A binder for the YbhB/YbcL family Raf kinase inhibitor-like protein of Enterobacteriaceae faces a chemically mixed site. Strands, loops and a helical stretch place nonpolar side chains beside histidines, charges and exposed backbone. Burying the nonpolar parts generally pays, while burying a polar group without a partner costs energy.

The target sequence is: MHTRYLMLFCALCGMPALADTPFRLSSPDFTDNAHLAPRFAGNAPDNPNCTGENHSPALNWYDAPANTRSFALLMHDPEGAKGLGVTHLVAYNIPASSSGFVANDLRDGKGYTGGTNTPGNQRWHGPCPPPGTSPHHYTFTLIASDLEPNLPAGLTREALMTRLKGHALGAAGLVGRFSQ

The starting design, a 67-residue helical minibinder, is: MSEEDRFAEEVARQLLEGAKSVDQIHARHQQFVARAVVAGLLTPELYERLLEVLQRAIREQRRREAR

Modelled complex:
């Protein structure tokens, strides 16, 4: 019986467009799919592709689902590491009362518990794409959940997603592009 | 071809259907992730599969744009 697979297909392909949900994520620093300013690029000293100041952008979100107890936020570049993908931010335990981050909160670890990103950091790691390539897409995914904001620090993206199974109430997305 | 492969092909087709840019592919992928969350179907395996599908769709769209 392929009932699970049919349910996935119907749910993912036949549901009303989720662009119509009120839960949404935005930034005062860039519009969705816009090119990020150079200051947002990473500054890791051991990576010559990191040419920026590692500033983190401000984020705002609106109309979170009812019963939200916490949020999680991921930033992921699926084109990074020659297509293997690079996770730049794993943030969770964001309180239900929160509606955003101000500039540099994500860099400074303010208002969230840090999980382990691909470079091995527990905070914002700005874009560091190889020069001369097409822009990479840095995809922010904000997940509202009914979990209490008490998950342990240091979870990888995969481990965080495992903890969210059965608890996610809604998601919102935002994309920044970057090239150099 | 497995059922997971058929699903992945259909999602890839929907990401690419009438797409005018790689930017649009990314926006559509975000919608699929959000739909999976709302439906209570998001697992780490599905999240990773949707990322793999995205990477494939990006490559295909870039080939289309290079023509």
């Amino acid at each position: 019986m392929h009932t699970r697979y049919l349910m996935l297909f119907c749910a993912l392909c036949g549901m009303p467009a989720l662009a119509d949900t009120p839960f949404r994520l935005s930034s005062p620093d860039f519009t969705d799919n816009a090119h990020l300013a150079p200051r947002f690029a990473g500054n890791a000293p051991d990576n010559p592709n990191c040419t920026g100041e590692n500033h983190s952008p401000a984020l705002n979100w609106y109309d979170a689902p009812a019963n939200t107890r916490s949020f999680a936020l991921l930033m992921h570049d699926p084109e990074g590491a020659k297509g293997l993908g690079v996770t730049h931010l794993v943030a969770y335990n964001i309180p239900a009362s929160s509606s955003g981050f101000v500039a540099n909160d994500l860099r400074d670890g303010k208002g969230y518990t840090g999980g382990t990103n691909t470079p091995g950091n527990q905070r914002w790691h700005g874009p560091c794409p190889p020069p001369g390539t097409s822009p990479h897409h840095y995809t922010f995914t904000l997940i509202a959940s009914d979990l209490e904001p008490n998950l342990p620090a240091g979870l990888t993206r995969e481990a965080l997603m495992t903890r969210l199974k059965g608890h996610a109430l809604g998601a919102a997305g935002l994309v920044g592009r970057f090239s150099q | 071809m497995s059922e997971e492969d058929r699903f992945a092909e259909e999602v890839a087709r929907q990401l690419l259907e009438g797409a005018k840019s790689v930017d649009q592919i990314h926006a559509r992928h975000q919608q699929f992730v959000a739909r999976a969350v709302v439906a209570g179907l998001l697992t780490p395996e599905l999240y990773e599969r949707l990322l793999e599908v995205l990477q494939r769709a990006i490559r295909e769209q870039r080939r289309r744009e290079a023509r």

Every structure and every effect on binding here comes from a computer model's assessment of the interface, not from measurement. All changes are to the binder, and each variant is compared with the parent sequence, the best design up to that point.

## Variant 1: L41K

Is L41K expected to bind more tightly or more loosely than the parent sequence?

Prediction: Neither; computed affinity is about the same.

The binder's loop residue Leu41 rests against target Leu8, whereas lysine finds no lasting partner. Binder Glu4 and Phe7 also lose some contact with the target's N-terminal segment, while binder His26 gains a hydrogen bond to target Glu79. Either the lost packing matters little or the new bond offsets it. The parent sequence keeps Leu41.

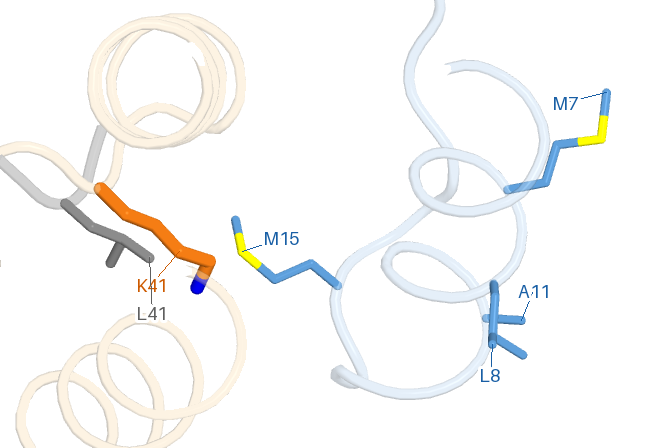
L41K near target Met7, Leu8, Ala11 and Met15, with the old side chain gray, the new one orange and target residues blue. These views use one predicted model apiece and draw its polar contacts as dashes; a bond that most other predictions lack is treated as absent in the text.

## Variant 2: E4Y+V37F

True or false: E4Y+V37F would boost predicted affinity.

Prediction: False; computed affinity goes down.

In the parent sequence, Glu4 in helix 1 touches target Tyr5, and Val37 in helix 2 lies against target Ala168, Gly170 and Ala171. The variant cannot be docked reliably, so its contacts are unknown. Such small target residues let a helix approach closely, and phenylalanine may be too bulky there, though this pair cannot assign blame. Neither change is kept.

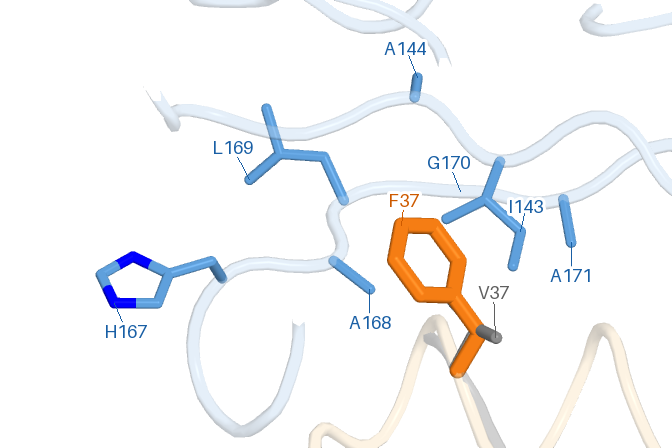
V37F near target Ala168, Leu169, Gly170 and Ala171, with the variant laid onto the earlier design's pose.

## Variant 3: Y47K

If we make Y47K, do we lose predicted affinity?

Prediction: Yes, it falls sharply.

Binder Tyr47, in helix 3, nestles against target Leu74, Arg157 and Met161. With lysine, no dependable binding arrangement emerges. The likely reason is that a broad ring suits this partly nonpolar patch, while lysine covers less of it and brings a positive charge near target Arg157. Tyr47 stays.

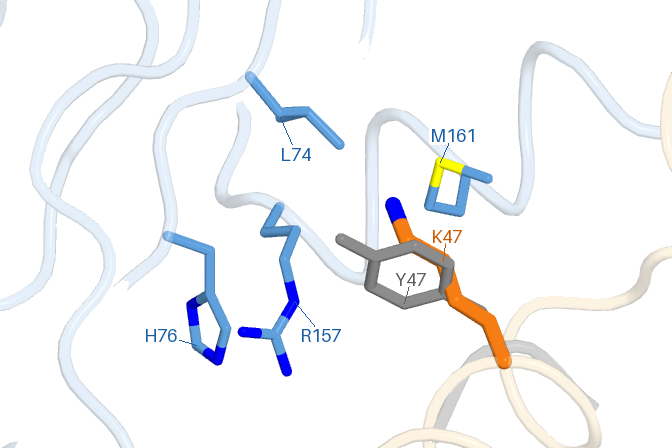
Y47K near target Leu74, His76, Arg157 and Met161, with the variant laid onto the earlier design's pose.

## Variant 4: Q30E

How does predicted affinity respond to Q30E?

Prediction: It holds roughly steady.

Binder Gln30, in helix 2, lies against target Thr139 and Gly173. Glutamate keeps Gly173, trades Thr139 for Val175 and forms a hydrogen bond with the target backbone at Leu174. It also sits near the target's negatively charged Asp32, so repulsion may cancel what the bond offers. The parent sequence is unchanged.

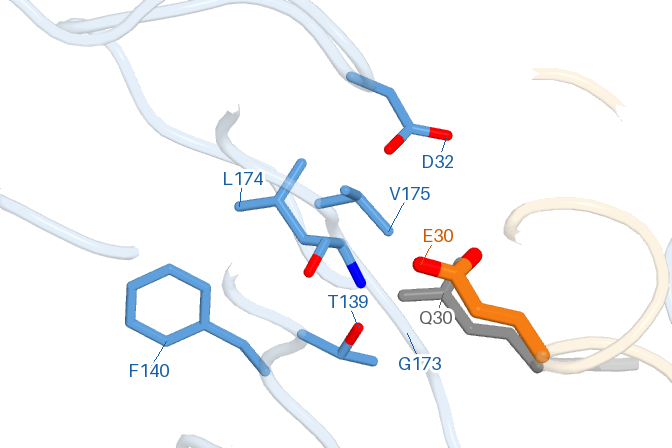
Q30E near target Asp32, Thr139, Gly173, Leu174 and Val175.

## Variant 5: L46N+Q55F

Is L46N+Q55F a predicted upgrade for binding?

Prediction: No, it is a downgrade.

In helix 3 of the binder, Leu46 only grazes target Leu8 and Leu12, while Gln55 touches target Pro78 and hydrogen-bonds to the backbone of Pro78 and Gly83. The variant's placement is uncertain. Phenylalanine cannot make those bonds, and asparagine favors helices less than leucine does, so either change could be responsible. Both are dropped.

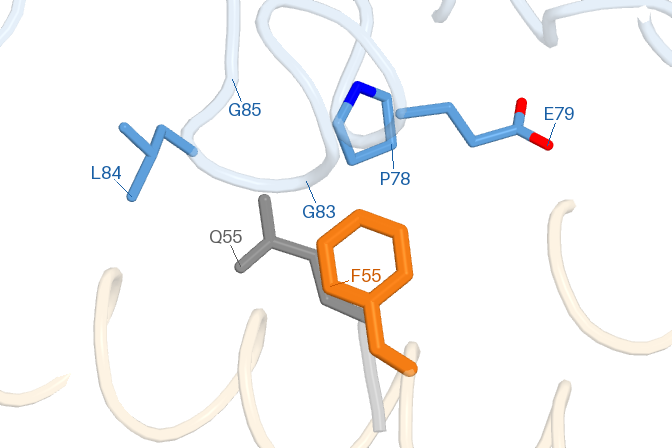
Q55F near target Pro78, Glu79, Gly83 and Leu84.

## Variant 6: A36K+E48D

Is A36K+E48D expected to make the association less stable?

Prediction: Yes, the modelled association becomes less stable.

Binder Ala36, in helix 2, brushes target Leu12. Binder Glu48, in helix 3, forms a salt bridge with target Arg157, close to the like-charged Glu158. The model finds no convincing fit for the variant. Aspartate may be too short to keep the bridge, or lysine may crowd Ala36's surroundings. Neither is adopted.

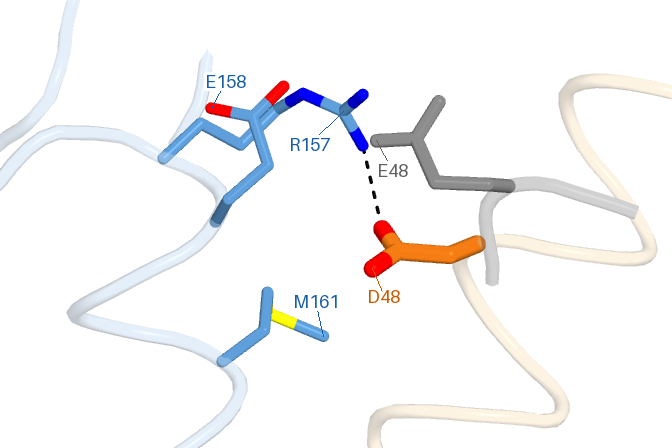
E48D near target Arg157, Glu158 and Met161.

## Variant 7: H26K+R35E

Should H26K+R35E bind more tightly or more loosely than the parent sequence?

Prediction: More loosely, by computation.

Both positions lie in binder helix 2. His26 sits against target Pro78 and His137, hydrogen-bonding to the latter, and Arg35 touches target Leu12 and bonds to its backbone. The variant has no trustworthy placement. Losing a ring at 26 or a hydrogen-bond donor at 35 could each explain the decline. The parent sequence stands.

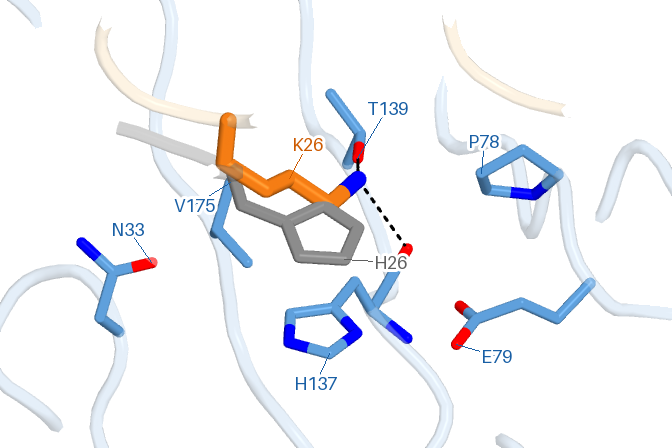
H26K near target Pro78, Glu79, His137 and Thr139.

## Variant 8: T43Q+Q55I

True or false: T43Q+Q55I would raise predicted affinity.

Prediction: False; it stays about level.

In the binder's loop, Thr43 hardly reaches target Lys165, while the longer glutamine rests against it. Ile55 gives up glutamine's backbone hydrogen bonds but touches target Pro78 and Gly83. Binder Glu48 also no longer sits close to target Glu158. Those hydrogen bonds therefore seem replaceable, at least in this combination. The changes are not carried forward.

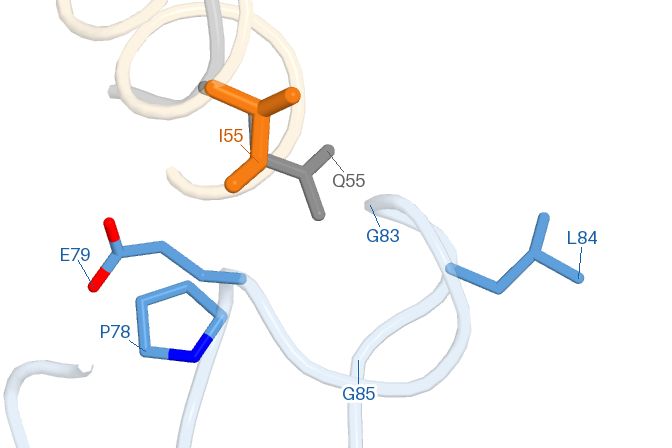
Q55I near target Pro78, Glu79, Gly83 and Leu84.

## Variant 9: H26F+P44A

If we make H26F+P44A, do we lose predicted affinity?

Prediction: No, we gain a great deal.

Binder Phe26 gives up histidine's hydrogen bond to target His137 but lies against target Pro78, Glu79 and His137. At the start of helix 3, Ala44 keeps proline's contact with target Met161 and loses Thr162. Binder Ala36 now presses on target Leu12, and binder Thr43 bonds to target Arg4.

A nonpolar ring is cheaper to strip of water than histidine, which offers one plausible explanation, although neither change is tested alone. This variant becomes the parent sequence.

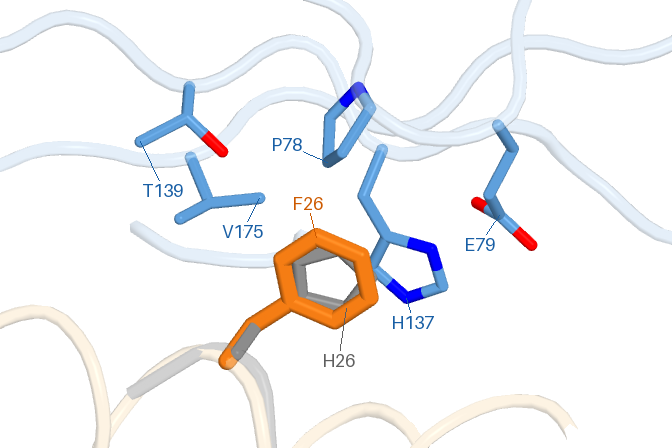
H26F near target Pro78, Glu79, His137 and Thr139.

## Variant 10: L42F+L54F

What happens to predicted affinity with L42F+L54F?

Prediction: It falls steeply.

The binder's loop residue Leu42 meets target Met161, and Leu54 in helix 3 meets target Pro78. With phenylalanine at both, the model cannot settle on a complex. The chemistry stays nonpolar, so size or shape is the probable trouble at one or both positions. The leucines remain.

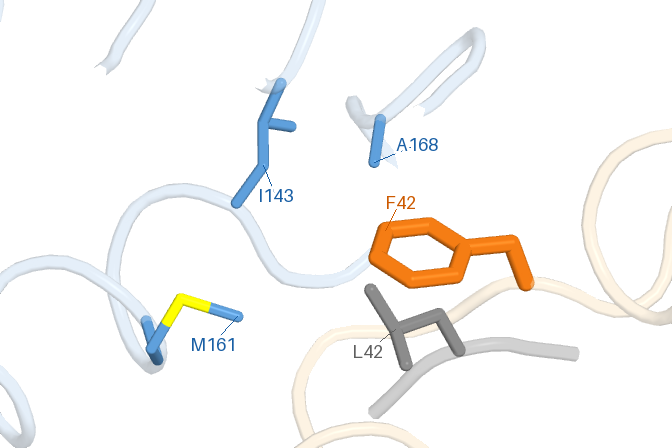
L42F near target Ile143, Met161 and Ala168.

## Variant 11: A44P+Q55R

Is A44P+Q55R a predicted upgrade over the parent sequence?

Prediction: Yes, a large one.

The binder shifts on the target. Restored Pro44 touches target Met161, Thr162 and Lys165, where alanine reaches only Met161. Arg55 stays against target Pro78 but lacks glutamine's backbone bonds in this model. Binder Ala34 gains contact with target Ala171, while helix 1 loses contacts with target His2 and Tyr5.

Proline suits the start of a helix, and arginine's long chain may lie well along the target loop, but their contributions cannot be separated. Both enter the parent sequence, alongside Phe26.

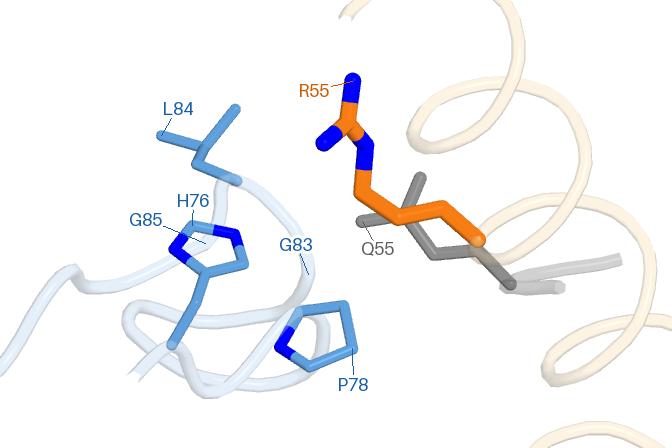
Q55R near target His76, Pro78, Gly83 and Leu84.

## Variant 12: V37F

Is V37F expected to make the association less stable?

Prediction: Yes, the modelled association is far less stable.

Binder Val37 now lies along the target from Ala168 through Ala171, and phenylalanine leaves no credible docked arrangement. This time the change stands alone, supporting the inference that the surface has no room for a large ring. It could also account for variant 2, leaving the effect of E4Y unknown. Val37 is retained.

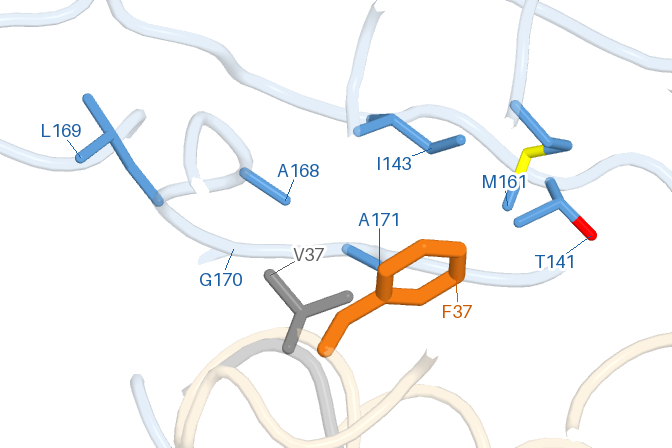
V37F near target Ala168, Leu169, Gly170 and Ala171, with Thr141 and Met161 also drawn.

## Variant 13: I58V

Is I58V expected to bind more tightly or more loosely than the parent sequence?

Prediction: More tightly, by computation.

Position 58, in binder helix 3, touches target Glu79 with either isoleucine or valine. The contacts do not explain the gain, though a smaller side chain might sit more comfortably against this loop. Val58 joins the parent sequence.

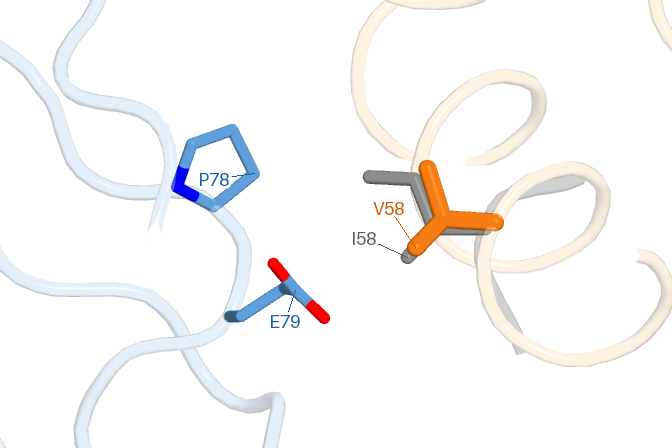
I58V near target Pro78 and Glu79.

## Variant 14: V22E+R55S

True or false: V22E+R55S would boost predicted affinity.

Prediction: False; it drops sharply.

In binder helix 2, Glu22 keeps valine's contact with target His137 and adds a hydrogen bond. In the current parent sequence, Arg55 touches target Pro78 and bonds to the Gly83 backbone, but serine scarcely reaches either.

The binder shifts, and its Phe7 and Glu4 regain N-terminal contacts on the target. Binder Asp23 loses hydrogen bonds to target Asn33 and His137, and binder Phe26 leaves target Thr139. Serine may be too short, or Glu22 may disturb neighboring Asp23. Both changes are discarded.

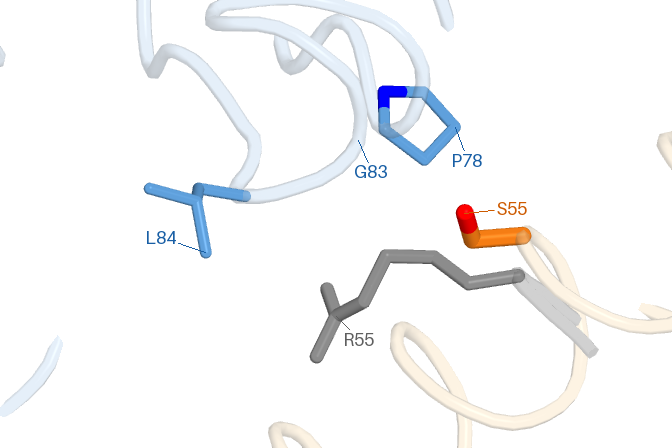
R55S near target Pro78, Gly83 and Leu84.

## Variant 15: V11G+R35P

If we make V11G+R35P, do we lose predicted affinity?

Prediction: Yes, it falls a long way.

Binder Val11, in helix 1, has no consistent target partner, and glycine merely skims target Phe9 and Leu12. Binder Arg35 by now forms a salt bridge with target Asp20, which proline exchanges for contact with target Ala171 and Ala172.

The binder moves, bringing its Gln30 to target Val175 but separating its Val22, Asp23 and Ala34 from target His137, Asn33 and Ala171, respectively. Both glycine and proline tend to destabilize helices, so distortion may compound the lost bridge. Neither is kept.

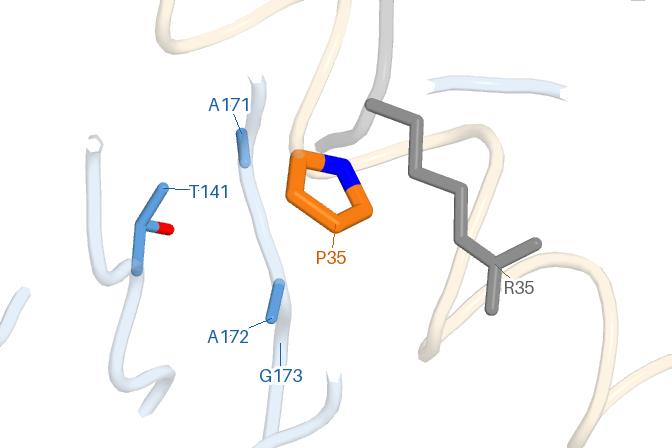
R35P near target Thr141, Ala171, Ala172 and Gly173, with the old binder laid onto the new pose.

## What this target wants

The best design overall is variant 13, carrying H26F+Q55R+I58V relative to the start. It has a confidently modelled interface and is predicted to bind far better than the starting design.

Its sequence is: MSEEDRFAEEVARQLLEGAKSVDQIFARHQQFVARAVVAGLLTPELYERLLEVLRRAVREQRRREAR

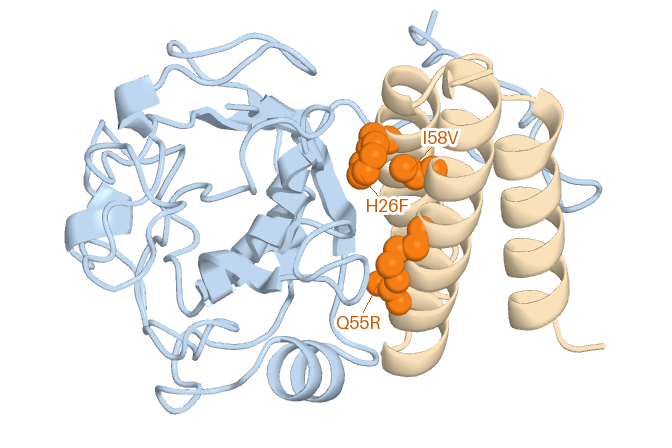
The final complex, with the target pale blue, the binder pale orange and side chains that differ from the start as orange spheres.

The predictions favor an interface carried by binder helices 2 and 3 and their connecting loop, with helix 1 making no steady contact in the final model. On helix 2, they favor a nonpolar ring at 26 against target Pro78, His137 and Thr139, and a compact valine at 37 against target Ala168 through Ala171. Binder Val22 and Asp23 meet target His137, while position 30 accepts glutamine or glutamate along the strands.

Around target Met161, the favored design uses binder Leu42, Pro44 and the aromatic Tyr47. Binder Leu51 covers target His76, and binder Leu54, a long Arg55 and a small Val58 follow the target loop around Pro78 and Glu79. Binder Arg35, Glu48 and Arg62 form salt bridges with target Asp20, Arg157 and Glu79, respectively.

The predictions argue most directly against phenylalanine at 37 and lysine at 47. On evidence from paired changes only, they also discourage enlarging Leu42 and Leu54, shortening Glu48 or Arg55, and placing glycine or proline in the middle of a helix.